The target was the C-type lectin LmsL-like protein from Ptychodera flava.

Target sequence: MLYRVLSLLFIVWEVSAVYYEAEDKYSSSVCPQYWYPYKDSCYRFFDYEVNWSLAESECRLYGFNSHLVSIHSVDENDFVFAFQGGFNNMWIGLNDAAETGTYRWSDGSPFDFYTWQPDQPDHSCGLRCSSDCVEMAAWSSYSDRWNDEDCDQNRRFICKQPQTLA

Starting nanobody (VHH), numbered sequentially along the chain: QVQLQESGGGSVQAGGSLRLSCVASGSIFIILPMDWYRQAPGKQRELVAGINIFGGTKYGDFVKGRFTISRDNAKNTVYLQMDSLKPEDTAVYYCAAALLLSLRDFRHYWGHGTQVTVSS

Predicted structure:
Amino acid sequence: MLYRVLSLLFIVWEVSAVYYEAEDKYSSSVCPQYWYPYKDSCYRFFDYEVNWSLAESECRLYGFNSHLVSIHSVDENDFVFAFQGGFNNMWIGLNDAAETGTYRWSDGSPFDFYTWQPDQPDHSCGLRCSSDCVEMAAWSSYSDRWNDEDCDQNRRFICKQPQTLA
Amino acid sequence: QVQLQESGGGSVQAGGSLRLSCVASGSIFIILPMDWYRQAPGKQRELVAGINIFGGTKYGDFVKGRFTISRDNAKNTVYLQMDSLKPEDTAVYYCAAALLLSLRDFRHYWGHGTQVTVSS
Repeated sequence: MLYRVLSLLFIVWEVSAVYYEAEDKYSSSVCPQYWYPYKDSCYRFFDYEVNWSLAESECRLYGFNSHLVSIHSVDENDFVFAFQGGFNNMWIGLNDAAETGTYRWSDGSPFDFYTWQPDQPDHSCGLRCSSDCVEMAAWSSYSDRWNDEDCDQNRRFICKQPQTLA
Repeated sequence: QVQLQESGGGSVQAGGSLRLSCVASGSIFIILPMDWYRQAPGKQRELVAGINIFGGTKYGDFVKGRFTISRDNAKNTVYLQMDSLKPEDTAVYYCAAALLLSLRDFRHYWGHGTQVTVSS
């Protein structure tokens, strides 16, 4: 019985070790382990699905200024999209929870850039939805563009935090 | 200078196999996704396979399990193992990558392409 337990732990360890080694190679000294640098910020992709509030909470666990990603330029949007390779729709930090129809970044940064899909945001969720949260699409025609979505849907997500000088 | 260079193309009989390689060279800080595209004469360029920095993969619908993408980050290389090749797979195959050259310099690159010809 001990050998079966050790066997399972060994298998999990081998998979985890290979996965960590691949990710760690692209980390830098200005970002924590498993975070990737771009300009003045560090970014981390989480390959599991949670609702928007949990995603924001997960990001906040990694530091005082760590939040769901905010996006302020076409170049940053392109980097964030390329980071996960266009696999899945992802939560970003934009939402209108504080005031319906007024979108704000969860990190408090200025809402100075947007790249909505056509006819978005549309509030198609109706009156029974609890909030409007924003996802970056991975679908072919409108990949990397944004749409609003029910915050209770489960999506993968990307966190962003400022770089720490080494 | 940064560039992507494909190799491993050529001619093969239907049912055969080829392995394509794409090497990224030059001063590169981080390689993000690496992808293979193809373009047959008179057709639009289409995604064959992609692999992200975390090892996640995607494939065009036409692949149907016949091709496998992989990457070796130590060699800055992406591979495309192509098995059970069909005449319809005849095309020029292009490597593409999103590269972070420095903390502030993010660019997309394309290789020159490598010809794959599958005869019946």

All structures and binding outcomes described here were computed, not measured.

## Round 1: Phe54Leu + Leu100Gln

With Phe54Leu + Leu100Gln engineered in, the nanobody was predicted to be a far looser partner than the starting design, which remained the current lead. Phe54 in CDR2 had rested against the target's aromatic Tyr36, Phe45 and Phe83, and Leu100 in CDR3 against target Tyr38. The variant could not be placed reliably. Losing a ring and making a hydrophobic contact polar may both have contributed.

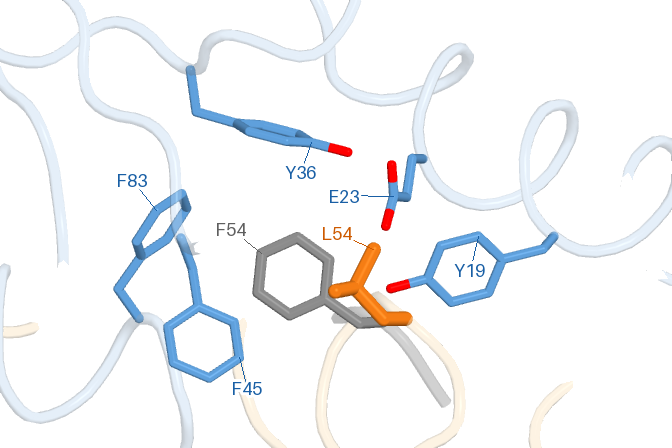
Phe54Leu overlaid on the earlier pose near target Tyr36, Phe45 and Phe83, with the old side chain gray, the new one orange and target residues blue. In every panel, a dashed line is a polar contact in that particular model; the text goes by what most predictions agree on, which may be fewer bonds.

## Round 2: Asn52Val + Leu100Lys

Carrying Asn52Val + Leu100Lys, the binder was severely impaired in predicted binding relative to the current lead. Asn52 in CDR2 had touched target Gln84 and hydrogen-bonded to its backbone, a bond that valine's side chain cannot make. Lysine introduced a charge where Leu100 had met target Tyr38. Either could explain the loss, but no dependable pose emerged.

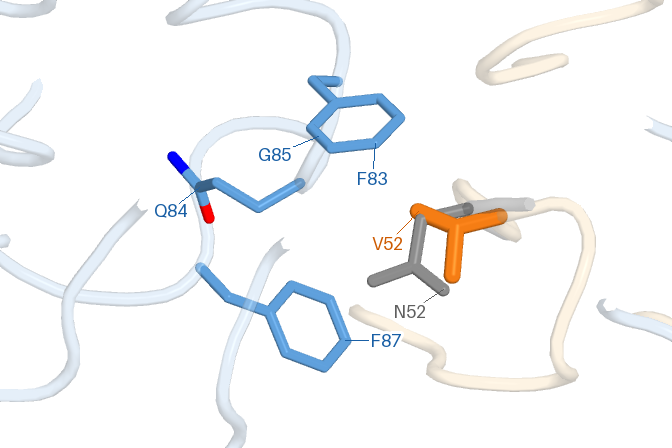
Asn52Val overlaid on the earlier pose near target Phe83, Gln84, Gly85 and Phe87.

## Round 3: Pro33Phe + Gly56Arg

Against the current lead, Pro33Phe + Gly56Arg lost on modelled binding. Pro33 in CDR1 had contacted target Ala82 and Gly85, whereas phenylalanine kept only Ala82. In CDR2, Gly56 had merely grazed target Phe87. Arginine lay against that ring, formed a salt bridge with target Asp47 and hydrogen-bonded to target Asn88, while binder Leu100 gained target Phe79. Repulsion from nearby target Arg156, or the loss of the loop-shaping proline and glycine, may have outweighed these additions.

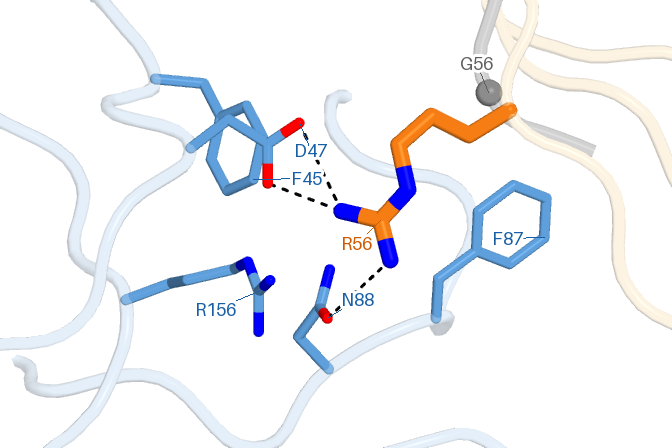
Gly56Arg with target Asp47, Phe87, Asn88 and Arg156.

## Round 4: Ile30Arg + Arg104Asp

By the model's reckoning, the Ile30Arg + Arg104Asp variant was a much weaker binder than the current lead. Arg104 in CDR3 had lain along target Lys39 and formed a salt bridge with target Asp40; aspartate scarcely reached Lys39 and lost the bridge. In CDR1, position 30 moved from target Pro37 to Tyr36. Reversing the charge near an acidic target residue was a plausible cause, although a cost from Arg30 could not be excluded.

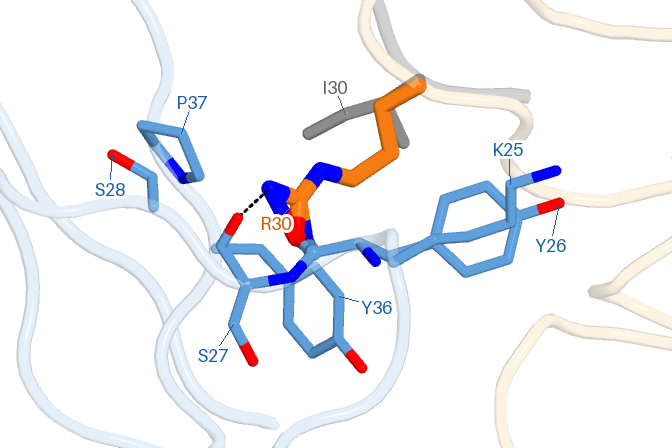
Ile30Arg with target Tyr26, Ser27, Tyr36 and Pro37.

## Round 5: Ile53Trp + Phe54Met

With Ile53Trp + Phe54Met installed, the binder was expected to be far inferior to the current lead. Both original CDR2 residues had contacted target Tyr36, and Phe54 had also met target Phe45 and Phe83. The variant's placement was uncertain. Tryptophan may have crowded this aromatic patch, and flexible methionine may have been a poor replacement for a flat ring.

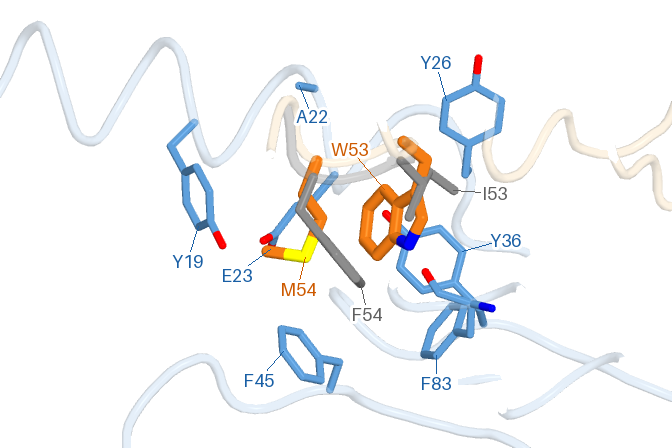
Ile53Trp + Phe54Met overlaid on the earlier pose near target Tyr36, Phe45 and Phe83.

## Round 6: Phe29Tyr + Ile30Leu

For Phe29Tyr + Ile30Leu, predicted binding improved, and the variant became the current lead. In CDR1, Tyr29 preserved the ring contact with target Pro37, while Leu30 lay against target Tyr36 instead of Pro37. Binder Leu100 also picked up target Phe79. Leucine's different branching may have suited the Tyr36 ring while keeping the contact hydrophobic, but neither substitution was tested alone.

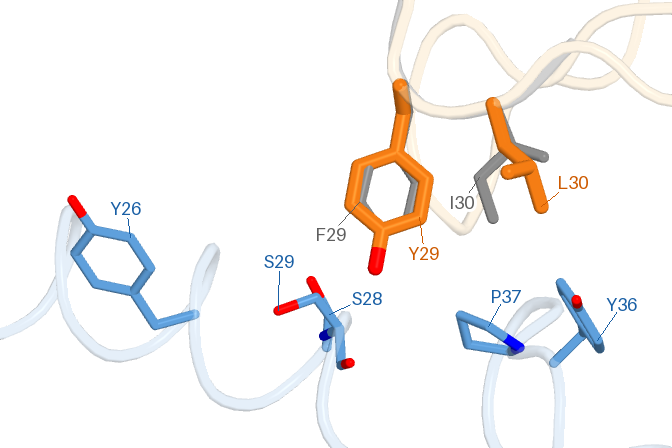
Phe29Tyr + Ile30Leu with target Tyr26, Tyr36 and Pro37.

## Round 7: Leu32Gly + Phe54Tyr

Introducing Leu32Gly + Phe54Tyr gave a predicted partner much looser than the current lead, with no trustworthy pose. Glycine removed the CDR1 side chain that had leaned on Phe79 in the target's helix, and may have loosened the loop. Tyrosine kept the ring at position 54 but added a hydroxyl, which could be costly to bury among target Tyr36, Phe45 and Phe83.

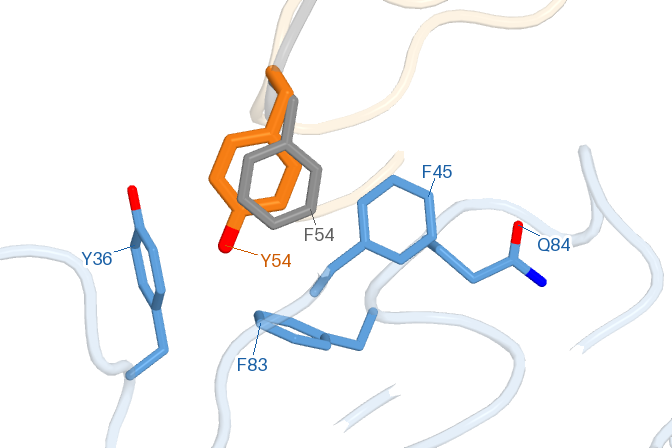
Phe54Tyr overlaid on the earlier pose near target Tyr36, Phe45, Phe83 and Gln84.

## Round 8: Pro33Phe + Lys58Ala

Bearing Pro33Phe + Lys58Ala, the nanobody was impaired in computed binding relative to the current lead. In that lead, Pro33 touched target Ala82, and Lys58 in CDR2 touched target Phe87. Phenylalanine reached Gly85 as well as Ala82, and alanine still met Phe87, so these contacts did not explain the loss. The pose shifted, however, perhaps because the bulky ring or the shortened side chain changed how the binder sat.

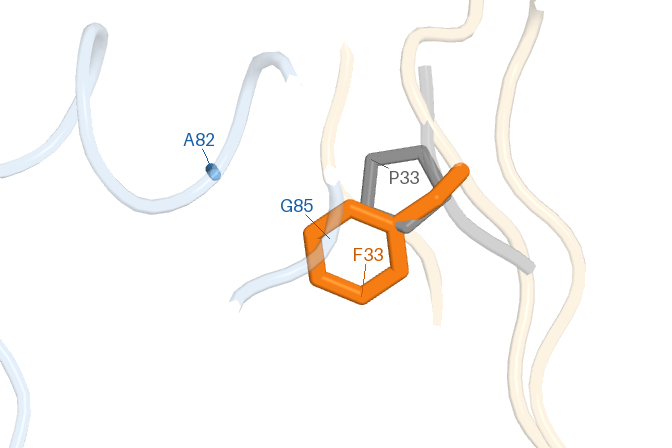
Pro33Phe with target Ala82 and Gly85.

## Round 9: Leu99Ala + Leu103Thr

Leu99Ala + Leu103Thr won on predicted binding against the current lead and replaced it. In CDR3, position 99 made no lasting target contact before or after. Thr103, like leucine, touched target Pro37 and formed a backbone-to-backbone hydrogen bond with target Lys39. Elsewhere, binder Leu32 gained target Phe83. The substituted residues' own contacts did not account for the improvement, although smaller side chains may have let the loops settle closer.

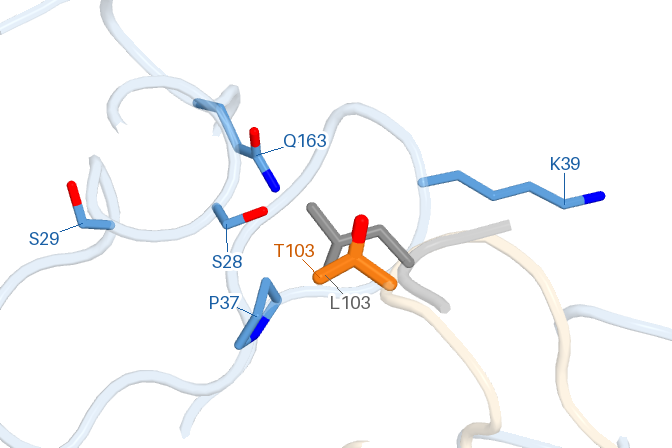
Leu103Thr with target Ser29, Pro37, Lys39 and Gln163.

## Round 10: Gly50Met + Leu100Thr

The model judged Gly50Met + Leu100Thr a far weaker binder than the current lead and could not position it with confidence. Gly50 in CDR2 had only brushed target Phe87, and there may have been no room for methionine. Leu100 had spanned target Tyr38 and Phe79, rings that the shorter, more polar threonine would probably cover less well.

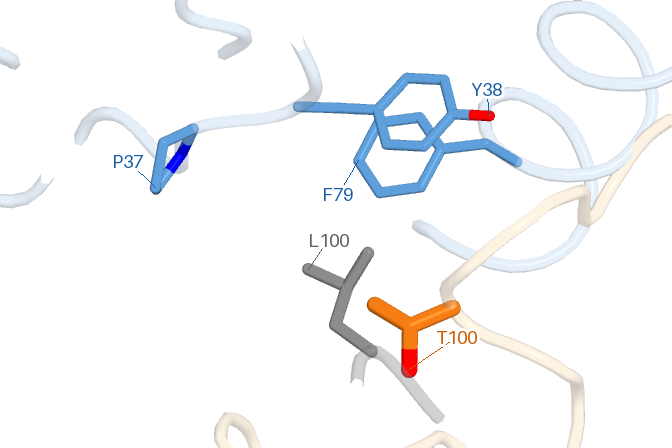
Leu100Thr overlaid on the earlier pose near target Pro37, Tyr38 and Phe79.

## Round 11: Leu30Glu + Asn52Lys

With Leu30Glu + Asn52Lys in place, the design was predicted to be a markedly inferior binder to the current lead. Glu30 still met target Tyr36, but brought a charge to a previously hydrophobic contact. Lys52 stayed against target Gln84 without asparagine's hydrogen bond to its backbone. Although binder Leu32 gained target Tyr36, Phe54 lost target Phe83 and Lys58 lost its hydrogen bond to the target Gly85 backbone, suggesting that CDR2 had been unseated.

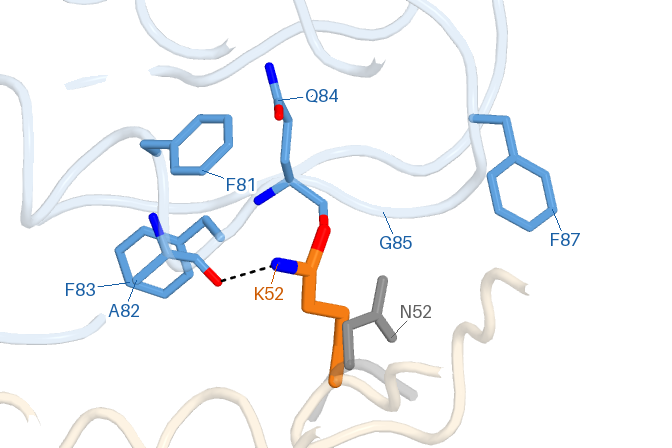
Asn52Lys with target Phe83, Gln84, Gly85 and Phe87.

## Round 12: Ala98Pro + Arg104Gly

For Ala98Pro + Arg104Gly, computed binding deteriorated sharply relative to the current lead. In CDR3, Pro98 made fuller contact with target Ala82 than alanine had. Gly104, however, gave up the contact with target Lys39 and the salt bridge to Asp40, only skimming target Tyr38. Binder Ile53 and Phe54 both lost target Tyr36, and Phe54 also lost target Phe83. Altered CDR3 geometry may therefore have disturbed the wider interface.

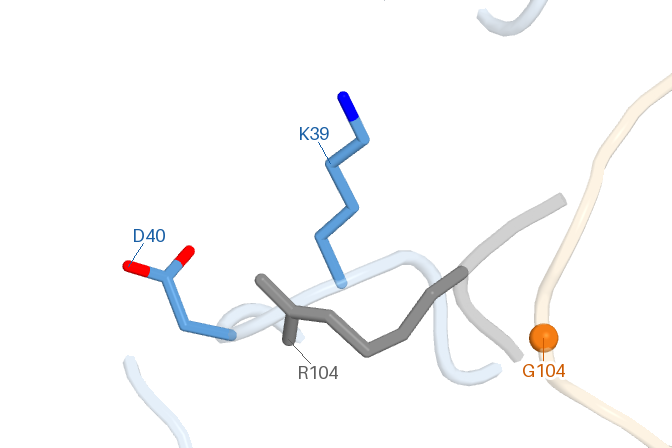
Arg104Gly with target Lys39 and Asp40.

## Round 13: Thr57Ser + Lys58Arg

Thr57Ser + Lys58Arg roughly tied with the current lead on predicted binding and was not carried forward. In CDR2, position 57 remained at the fringe of target Phe87. Arg58 kept lysine's hydrogen bond to the target Gly85 backbone and its contact with Phe87, and both it and binder Tyr37 reached target Trp139. Either long, basic side chain appeared to serve, with no net benefit from the added contacts.

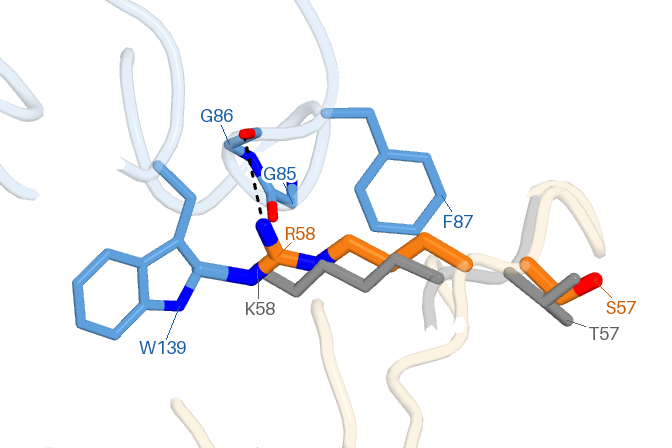
Thr57Ser + Lys58Arg with target Gly85, Gly86, Phe87 and Trp139.

## Round 14: Phe106Leu + His108Arg

As modelled, the Phe106Leu + His108Arg variant was a stronger binder than the current lead and took its place. In CDR3, Phe106 had contacted target Tyr38, Asp78, Phe79 and Ala82, of which leucine retained Asp78 and Phe79. His108 had hydrogen-bonded to target Asp78, whereas arginine only grazed Asp78, Phe81 and Ala82. These sparser contacts did not explain the gain. An easier fit for leucine, or longer-range attraction between arginine and Asp78, remained possible.

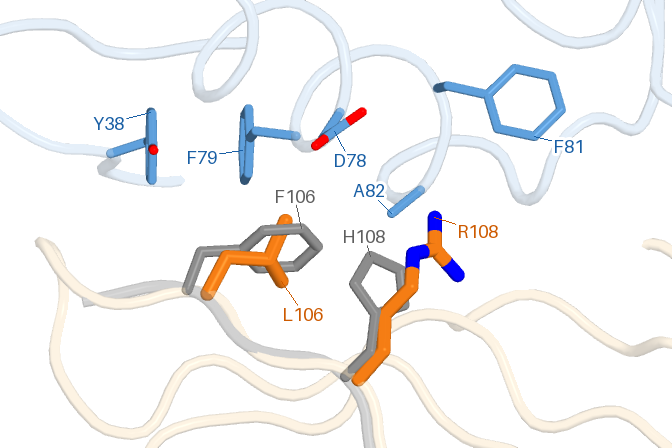
Phe106Leu + His108Arg with target Tyr38, Asp78, Phe79, Phe81 and Ala82.

## Round 15: Tyr29Gln + Arg104Gly

Once Tyr29Gln + Arg104Gly was built in, the nanobody was expected to hold the target far more loosely than the current lead did. Gln29 hardly reached target Pro37, on which the tyrosine ring had rested. Gly104 lost the salt bridge to target Asp40 and only brushed Tyr38 and Lys39. Binder Leu100 also parted from target Phe79, and Thr103 lost both target Pro37 and its backbone hydrogen bond with Lys39. This was consistent with Arg104 anchoring CDR3, though its effect was not isolated.

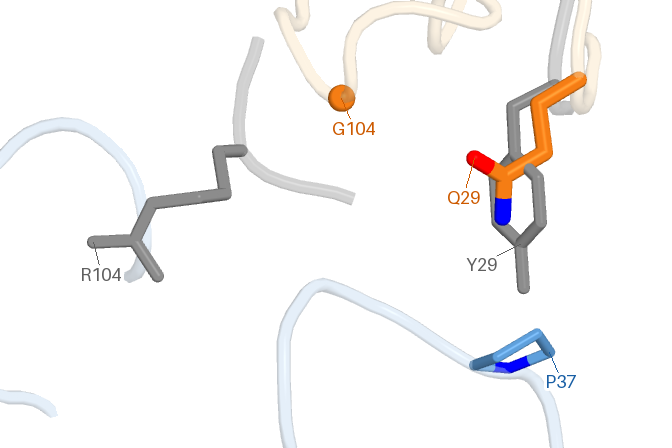
Tyr29Gln + Arg104Gly with target Pro37, the earlier binder overlaid on the new pose.

## The resulting design

The best design overall came from round 14 and carried Phe29Tyr + Ile30Leu + Leu99Ala + Leu103Thr + Phe106Leu + His108Arg. It was predicted to bind far better than the starting nanobody, through a confidently modelled interface.

Final sequence: QVQLQESGGGSVQAGGSLRLSCVASGSIYLILPMDWYRQAPGKQRELVAGINIFGGTKYGDFVKGRFTISRDNAKNTVYLQMDSLKPEDTAVYYCAAAALLSTRDLRRYWGHGTQVTVSS

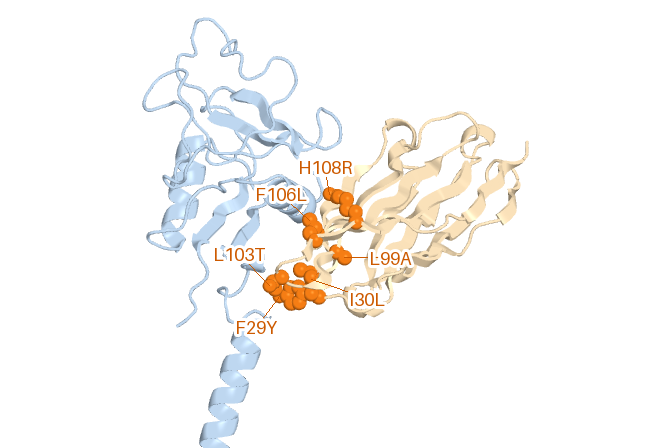
The final complex, with the target pale blue, the binder pale orange and side chains that differ from the start as orange spheres.

## What the predictions favored

Because substitutions came in pairs, preferences at single positions were inferred. The predictions favored hydrophobic coverage of the target's aromatic strand and helix surface. Binder Ile53 and Phe54 covered the patch formed by target Tyr36, Phe45 and Phe83, and an aromatic ring at position 29 lay on target Pro37. Leucine suited position 30 against target Tyr36, and positions 32, 100 and 106 around target Phe79. Compact Pro33 sat by target Ala82 and Gly85, and framework Leu47 met target Trp139.

Around this core, the favored designs kept specific polar links: Asn52 to the target Gln84 backbone, a long basic residue at 58 to the target Gly85 backbone, the backbone of residue 103 to that of target Lys39, and Arg104 to target Asp40.

Predicted gains came with conservative CDR1 substitutions and smaller side chains at 99, 103 and 106, the last alongside arginine at 108. Added contacts alone were no guarantee. The predictions argued against variants that replaced Asn52, Phe54 or Arg104, placed a charge at 30 or a polar residue at 100, removed the ring at 29 or the side chain at 32, or added bulk at 33, 50, 53 or 56.